The target was a DUF2187 domain-containing protein from Bacillus, and the sequence used may represent just one of its domains. The site lay mostly on its strands, taking in a short helix and nearby loops. The binder was a 119-residue nanobody. All structures and outcomes described here were computed predictions, and none was measured in an experiment.

Target sequence: MERTISTIKQGDYVQFPHRKDSSLKLTGYVVNILTNTIVVDISEMILSGKYKDIDTRQVVKHGRYKKVRVRKNKAS

Starting nanobody: QVQLVETGGGLVQPGGSLRLSCAASGFTVSESTLGWARQVPGKGLEWVSRIHVTGITNYQDSVKGRFTISRDNAKSTVYLQMNSLKPEDTAVYYCAKYIVDPFEVEWLWGQGTQVTVSS

In silico complex, binder last:
Amino acid sequence: MERTISTIKQGDYVQFPHRKDSSLKLTGYVVNILTNTIVVDISEMILSGKYKDIDTRQVVKHGRYKKVRVRKNKAS
Amino acid sequence: QVQLVETGGGLVQPGGSLRLSCAASGFTVSESTLGWARQVPGKGLEWVSRIHVTGITNYQDSVKGRFTISRDNAKSTVYLQMNSLKPEDTAVYYCAKYIVDPFEVEWLWGQGTQVTVSS
């Protein structure tokens, strides 16, 4: 594929669907980049057990995630 | 209420060092990604560095090797050690907190602290 695909690096935020429920979106940052997959840490979106039984580390195939743009806001 | 209060800015000569501090409150520091951004006069806000929950750090290429971000969770404080400062580093530096939900990510910024690098 010759179209530009966003370059991904450790620490970038990505969004991807949950493996078992594609209506559930998961968001986290890249911990490691492997040949066919990335490892994503989603601990920041997991608060107080709201997302029970979801591992904080997720393995995601290339092509199954998108890079998330960070929206900039001033704290009140 | 999230609050981020930056201190440690000032006037320094080229080649000098400064350490910025950010006192954070209203959230659990150890569970958040925190970072620094800066606004150079006449330019928009640009990210400088961040430190993730796991301790993974990221730096803008122009500061890599010169700046070090660190965190003290017990004091709810984030630091930016700035060494080998250059006139181009002159900016207002802001502490930032990541807000992450399933649909978007945003950084919230404090009021800033002025860093001026000039001979």

Residues are numbered sequentially along each chain, without an antibody numbering scheme. At the outset, the binding loops CDR1 and CDR2 faced the region around target Gly11, Tyr13, Tyr29 and Glu44, while CDR3 ran from target Thr27 toward Arg71 and Asn73. Each variant was made from, and compared with, the best design so far, called the parent sequence.

Thr54 to Val in CDR2, together with Asp101 to Leu in CDR3, ranked higher than the start and gave the new parent sequence. Val54 gave up the threonine's side-chain hydrogen bond to target Tyr29 but kept the packing and backbone hydrogen bond there. Leu101 only grazed target Thr27, to which the aspartate's backbone had bonded, and binder Phe103 came to rest on target Lys25. Neither mutation was tried alone, so the credit could not be divided.

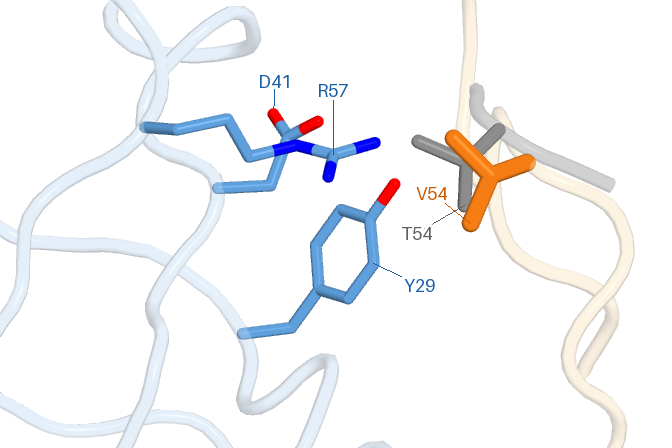
Thr54 to Val near target Tyr29, Asp41 and Arg57, with the old side chain in gray, the new one in orange and target residues in blue. Throughout, dashed lines are the polar contacts of just the one model drawn; a bond that most other predictions lack is treated as absent in the text.

Asn58 to Gln in CDR2 was predicted to bind more weakly and was dropped. The longer amide kept the hydrogen bond to the backbone of target Gln10, and added packing against target Gly11 and a hydrogen bond to Asp12. These gains did not explain the result, and they showed that extra contacts need not make a better design.

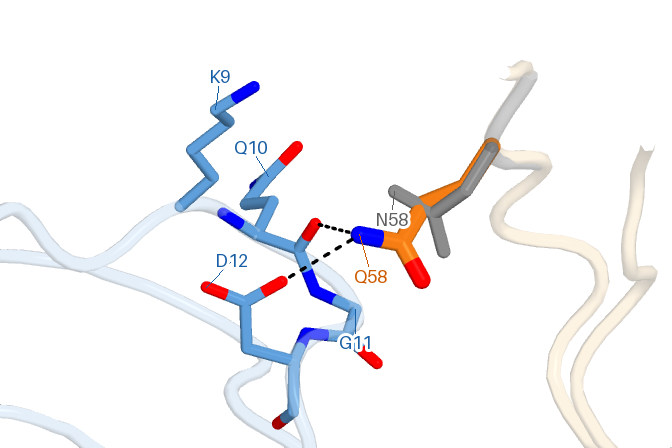
Asn58 to Gln beside target Lys9, Gln10, Gly11 and Asp12.

Trp107 to Met in CDR3 ranked higher and was carried forward. Both residues formed backbone hydrogen bonds with the backbone of target Arg71 and Asn73, as paired strands do. The side-chain packing moved, however, from target Val70 to Lys72. A flexible methionine may have fitted along this strand more easily than a rigid indole ring.

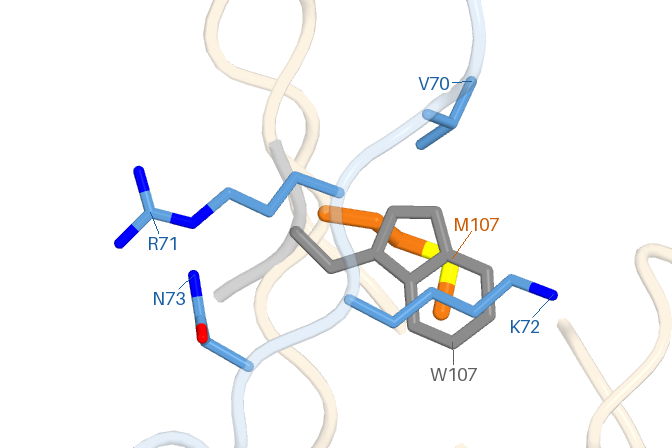
Trp107 to Met along target Val70, Arg71, Lys72 and Asn73.

With Tyr98 to Thr in CDR3, the variant ranked far lower, and tyrosine stayed. Its ring had lain against target Tyr13 and Val70, whereas the threonine variant could not be placed reliably on the target. A short side chain probably could not span this hydrophobic patch.

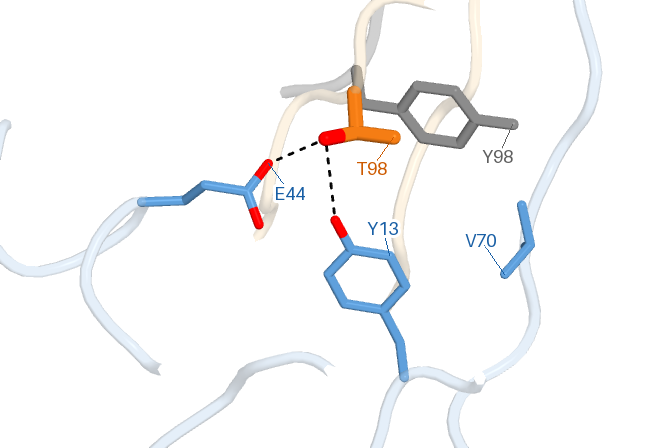
Tyr98 to Thr with target Tyr13, Glu44 and Val70.

Tyr98 to Phe combined with Pro102 to Asp, both in CDR3, was predicted to bind more weakly, so neither was kept. Phe98 preserved the packing on target Tyr13 and Val70. Pro102 had rested on target Met45 and made backbone hydrogen bonds to Gln15 and Thr27, and Asp102 traded these for a salt bridge to target Lys50 and a hydrogen bond to Tyr51. That trade seemed the likelier cost, although the missing tyrosine hydroxyl could also have mattered.

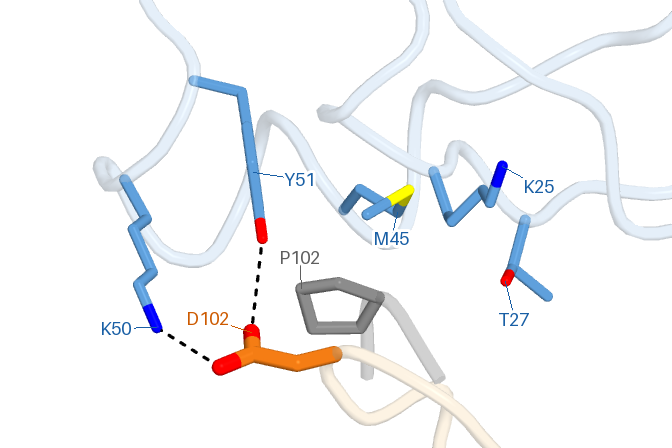
Pro102 to Asp among target Thr27, Met45, Lys50 and Tyr51.

Val105 to Ile in CDR3 ranked lower and left the parent sequence unchanged. Isoleucine retained the valine's contacts with target Tyr13, Val68 and Val70 and its backbone pairing with Arg71, and it also reached target Thr27. No lost contact accounted for the decline, so the space may simply have suited the smaller residue.

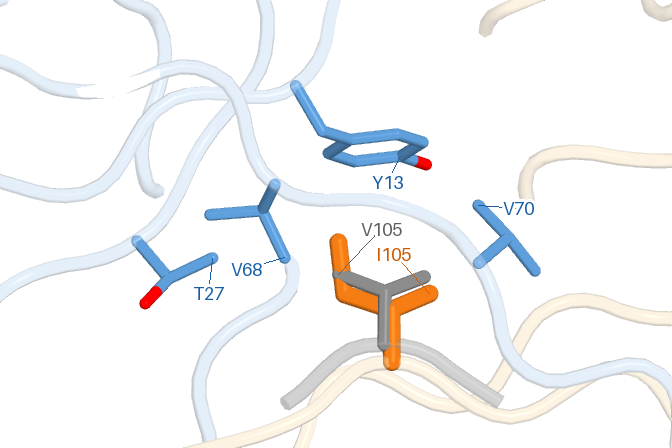
Val105 to Ile against target Tyr13, Thr27, Val68 and Val70.

Changing Leu101 to Pro gave weaker predicted binding, and leucine was retained. It had only brushed target Thr27 and Met45, and proline made no lasting contact. Next door, however, binder Pro102 lost its backbone hydrogen bonds to target Gln15 and Thr27. Proline restricts backbone angles, and two in a row may have bent CDR3 unfavorably.

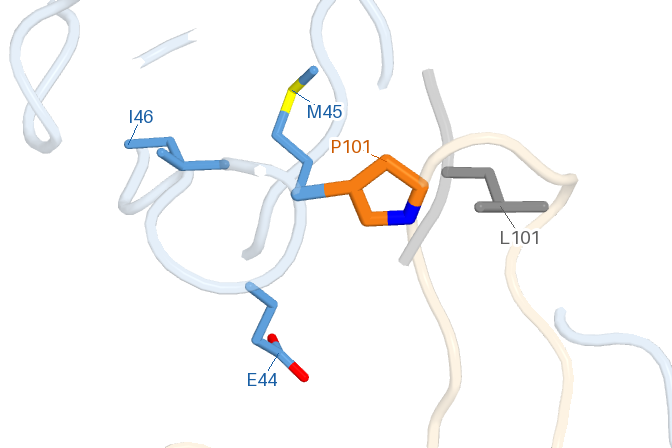
Leu101 to Pro near target Glu44, Met45 and Ile46.

Arg50 to Trp in CDR2 ranked far below the parent sequence and was discarded. Arginine had hydrogen-bonded to the backbone of target Gly11 while lying against Tyr13, but tryptophan found no stable partner. The bulky ring apparently could not replace a long, flexible side chain with hydrogen-bond donors at its tip.

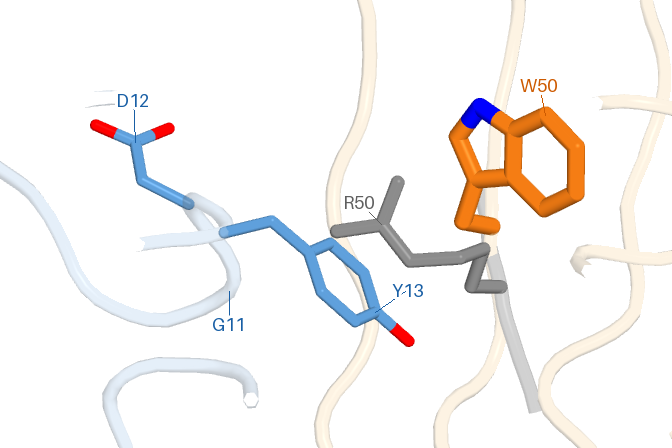
Arg50 to Trp beside target Gly11, Asp12 and Tyr13.

The variant carrying Asn58 to Ser and Pro102 to Thr was predicted to bind far more weakly and was set aside. Asn58 had by now settled against target Gly11, whereas the shorter serine hardly reached Gln10 or Gly11. Thr102 kept the backbone hydrogen bonds to target Gln15 and Thr27 but lost the proline's contact with Met45. Packing thinned at both positions, and either or both could have been responsible.

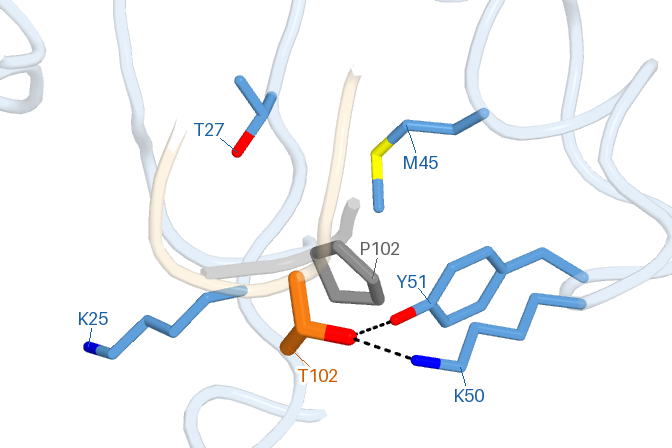
Pro102 to Thr with target Lys25, Thr27, Met45 and Tyr51.

Thr33 to Ala in CDR1 ranked far higher and became part of the parent sequence. Threonine had packed against target Glu44 and hydrogen-bonded to it, while alanine made only glancing contact with Glu44 and Tyr13. Around it, binder Val53 gained packing and a backbone hydrogen bond to target Glu44, and binder Glu31 met target Leu47. The smaller side chain seemed to let its neighbors settle against the target's helix, which would have outweighed the lost bond.

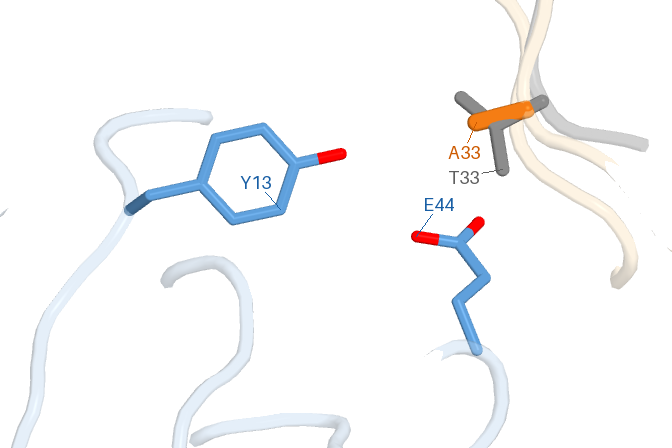
Thr33 to Ala near target Tyr13 and Glu44.

Shortening Glu106 to Asp in CDR3 lowered the ranking, so glutamate stayed. Both acids formed a salt bridge with target Arg71, but only glutamate also hydrogen-bonded to target Asn73. Farther away, binder His52 lost its hold on target Glu44 and met Gly11 instead. With the charge conserved, reach was the likely difference.

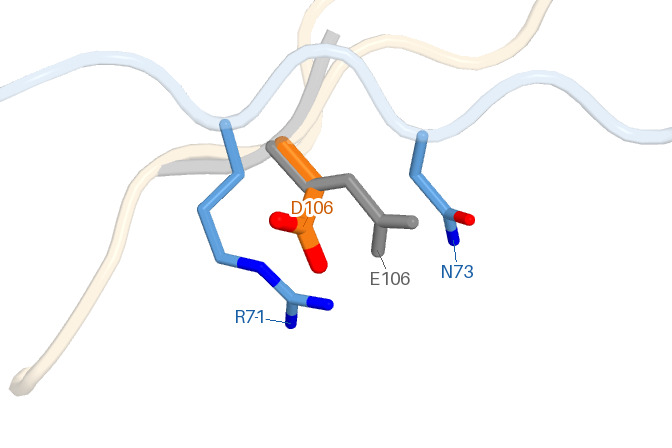
Glu106 to Asp beside target Arg71 and Asn73.

Arg50 to Ser paired with Glu106 to Asn was predicted to bind far more weakly, and both were dropped. Ser50 kept neither of the arginine's contacts with target Gly11 and Tyr13. Neutral Asn106 still touched target Arg71, but without the salt bridge or the hydrogen bond to Asn73. The result agreed with the earlier single mutations at these positions, though it did not reveal each one's share.

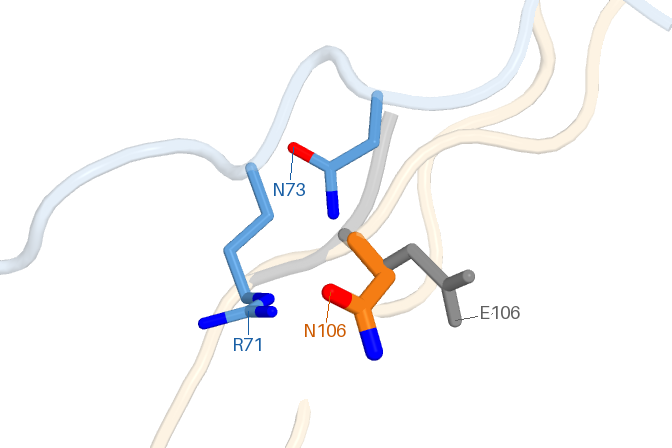
Glu106 to Asn with target Arg71 and Asn73.

Ala33 to Asp ranked far lower, leaving alanine in place. Where alanine had scarcely met the target, aspartate made a hydrogen bond to target Tyr13. However, binder His52 and Val53 both lost their hydrogen bonds to target Glu44. A larger, negatively charged side chain probably crowded and repelled that glutamate, consistent with the advantage of alanine over threonine.

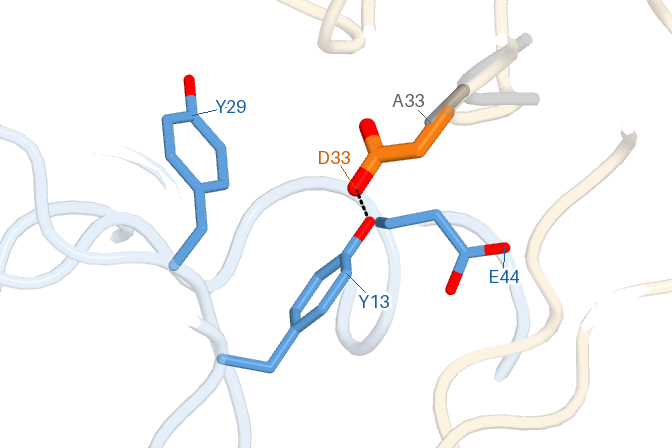
Ala33 to Asp among target Tyr13, Tyr29 and Glu44.

Phe103 to Gly in CDR3 was predicted to bind more tightly and entered the parent sequence. The phenyl ring had leaned on target Lys25, whereas glycine used its backbone to hydrogen-bond with the backbone of Lys25 and with target Thr27. Binder Pro102 gave up its bonds to target Gln15 and Thr27 and gained packing on Leu24. Glycine's conformational freedom plausibly let the loop lie directly against the target strand.

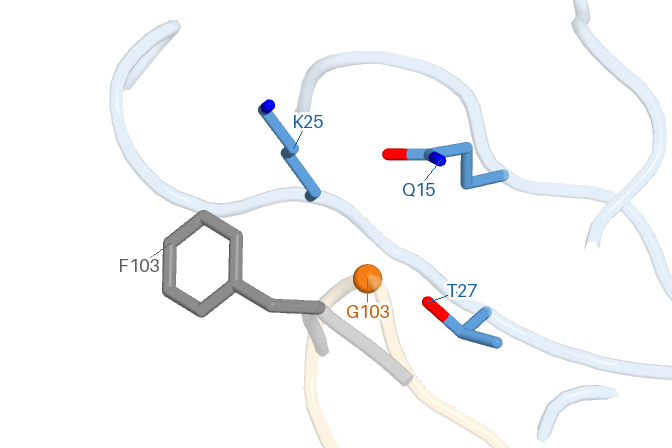
Phe103 to Gly near target Gln15, Lys25 and Thr27.

Pro102 to Phe ranked lower and was not kept. Both residues contacted target Leu24 and Met45, but phenylalanine reached Leu47 in place of Tyr51. The compact proline ring may have suited this surface or helped to shape the loop, a reading that also fitted the double variants carrying aspartate or threonine here.

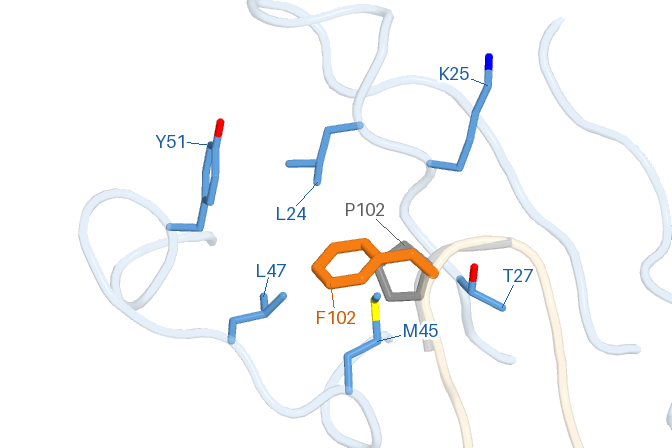
Pro102 to Phe among target Leu24, Met45, Leu47 and Tyr51.

For His52 to Ile in CDR2, predicted binding was far weaker, and histidine remained. It had packed against target Tyr29 and Glu44 and hydrogen-bonded to the latter, whereas isoleucine touched only target Ser43. The pose shifted as well, breaking the hydrogen bonds from binder Arg50 to target Gly11 and from binder Val53 to target Glu44. A flat, polar ring appeared to help hold CDR2 in position.

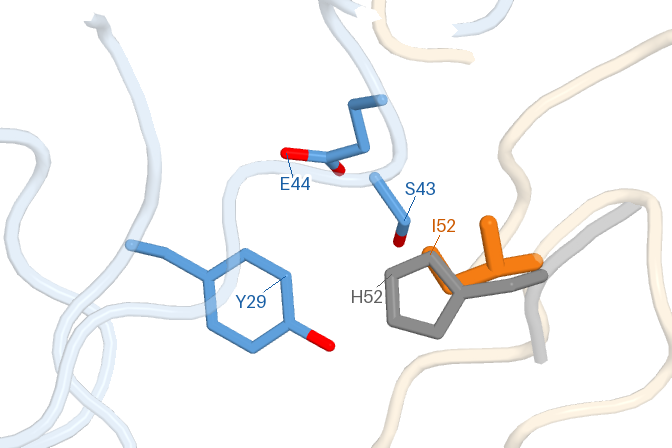
His52 to Ile near target Tyr29, Ser43 and Glu44, with the old binder laid onto the new pose.

Val105 to Glu ranked far lower and was rejected. Valine had sat among target Tyr13, Val68 and Val70, and with glutamate no dependable model of the complex emerged. Burying a carboxylate among such residues strips away its water with little compensation, which was the probable penalty.

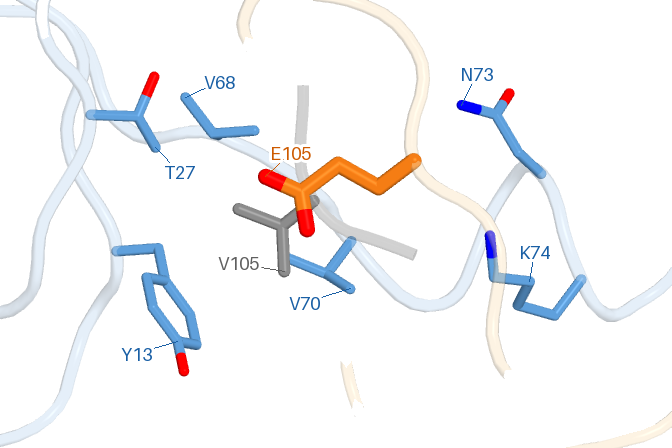
Val105 to Glu with target Tyr13, Thr27, Val68 and Val70.

Ile56 to Tyr in CDR2 ranked about level with the parent sequence, which kept its isoleucine. That residue contacted target Tyr29 and Val31, while tyrosine contacted Tyr29 alone. The position seemed to tolerate a larger side chain without benefiting from it.

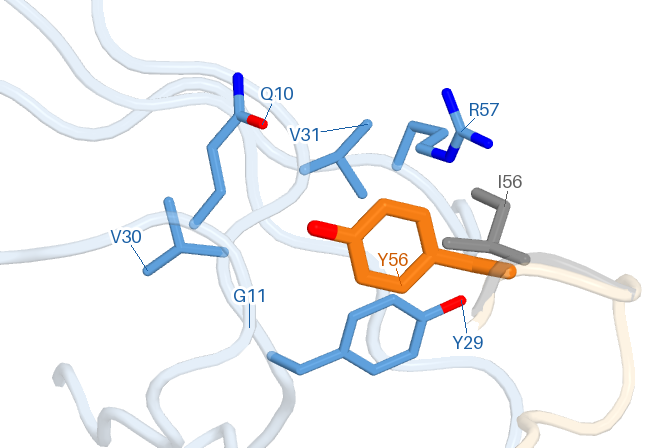
Ile56 to Tyr near target Gly11, Tyr29, Val31 and Arg57.

Gly103 to Leu together with Val105 to Asp was predicted to bind far more weakly, and neither was adopted. In the parent sequence, Gly103 had bonded to target Lys25 and Thr27, and Val105 had occupied the patch at target Tyr13, Val68 and Val70. The variant's placement was too uncertain for new contacts to be read. An acid at position 105 was a plausible cause, given the glutamate result, but leucine may also have hindered the loop's approach.

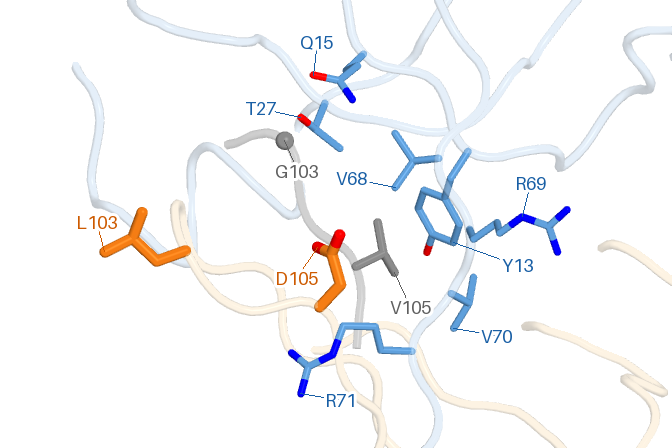
Val105 to Asp and Gly103 to Leu near target Tyr13, Gln15, Thr27, Val68 and Val70, with the variant laid onto the earlier design's pose.

The best design overall carried Thr33 to Ala, Thr54 to Val, Asp101 to Leu, Phe103 to Gly and Trp107 to Met. It ranked far higher than the starting nanobody, and its interface was predicted with confidence.

Final nanobody: QVQLVETGGGLVQPGGSLRLSCAASGFTVSESALGWARQVPGKGLEWVSRIHVVGITNYQDSVKGRFTISRDNAKSTVYLQMNSLKPEDTAVYYCAKYIVLPGEVEMLWGQGTQVTVSS

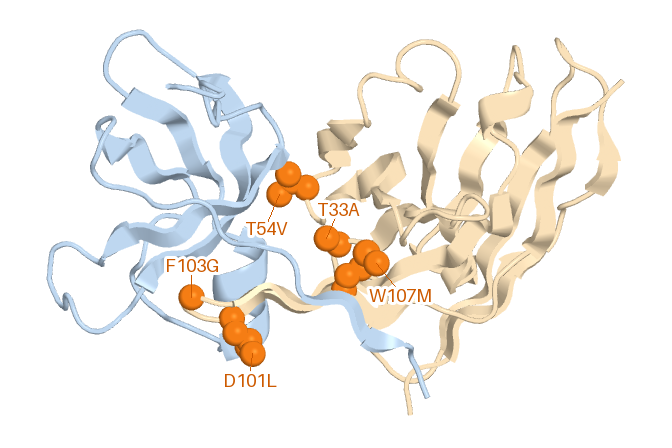
The whole final complex, with the target in pale blue, the binder in pale orange and the side chains that differ from the start as orange spheres.

Against this target, the predictions favored a CDR3 that covered the hydrophobic patch at target Tyr13, Val68 and Val70, with an aromatic ring at binder position 98 and valine at 105. They also favored close backbone contact. Binder Gly103 lay against target Lys25 and Thr27, with proline preferred at 102, while binder Val105, Met107 and framework Trp109 paired with the target backbone from Arg71 to Ala75. Along that stretch, methionine was preferred to tryptophan at 107, and a glutamate long enough to reach target Asn73 was preferred at 106.

Elsewhere, the predictions favored specific polar side chains and room for them to work: binder Arg50 for target Gly11 and Tyr13, binder His52 for target Tyr29 and Glu44, asparagine at 58, and a small, uncharged residue at 33. Position 56 accepted either isoleucine or tyrosine. The predictions weighed most heavily against an acid at binder position 33 or 105, threonine in place of the ring at 98, and the replacements tried for Arg50 and His52. They also disfavored proline at 101 and extra bulk at 102 or 105.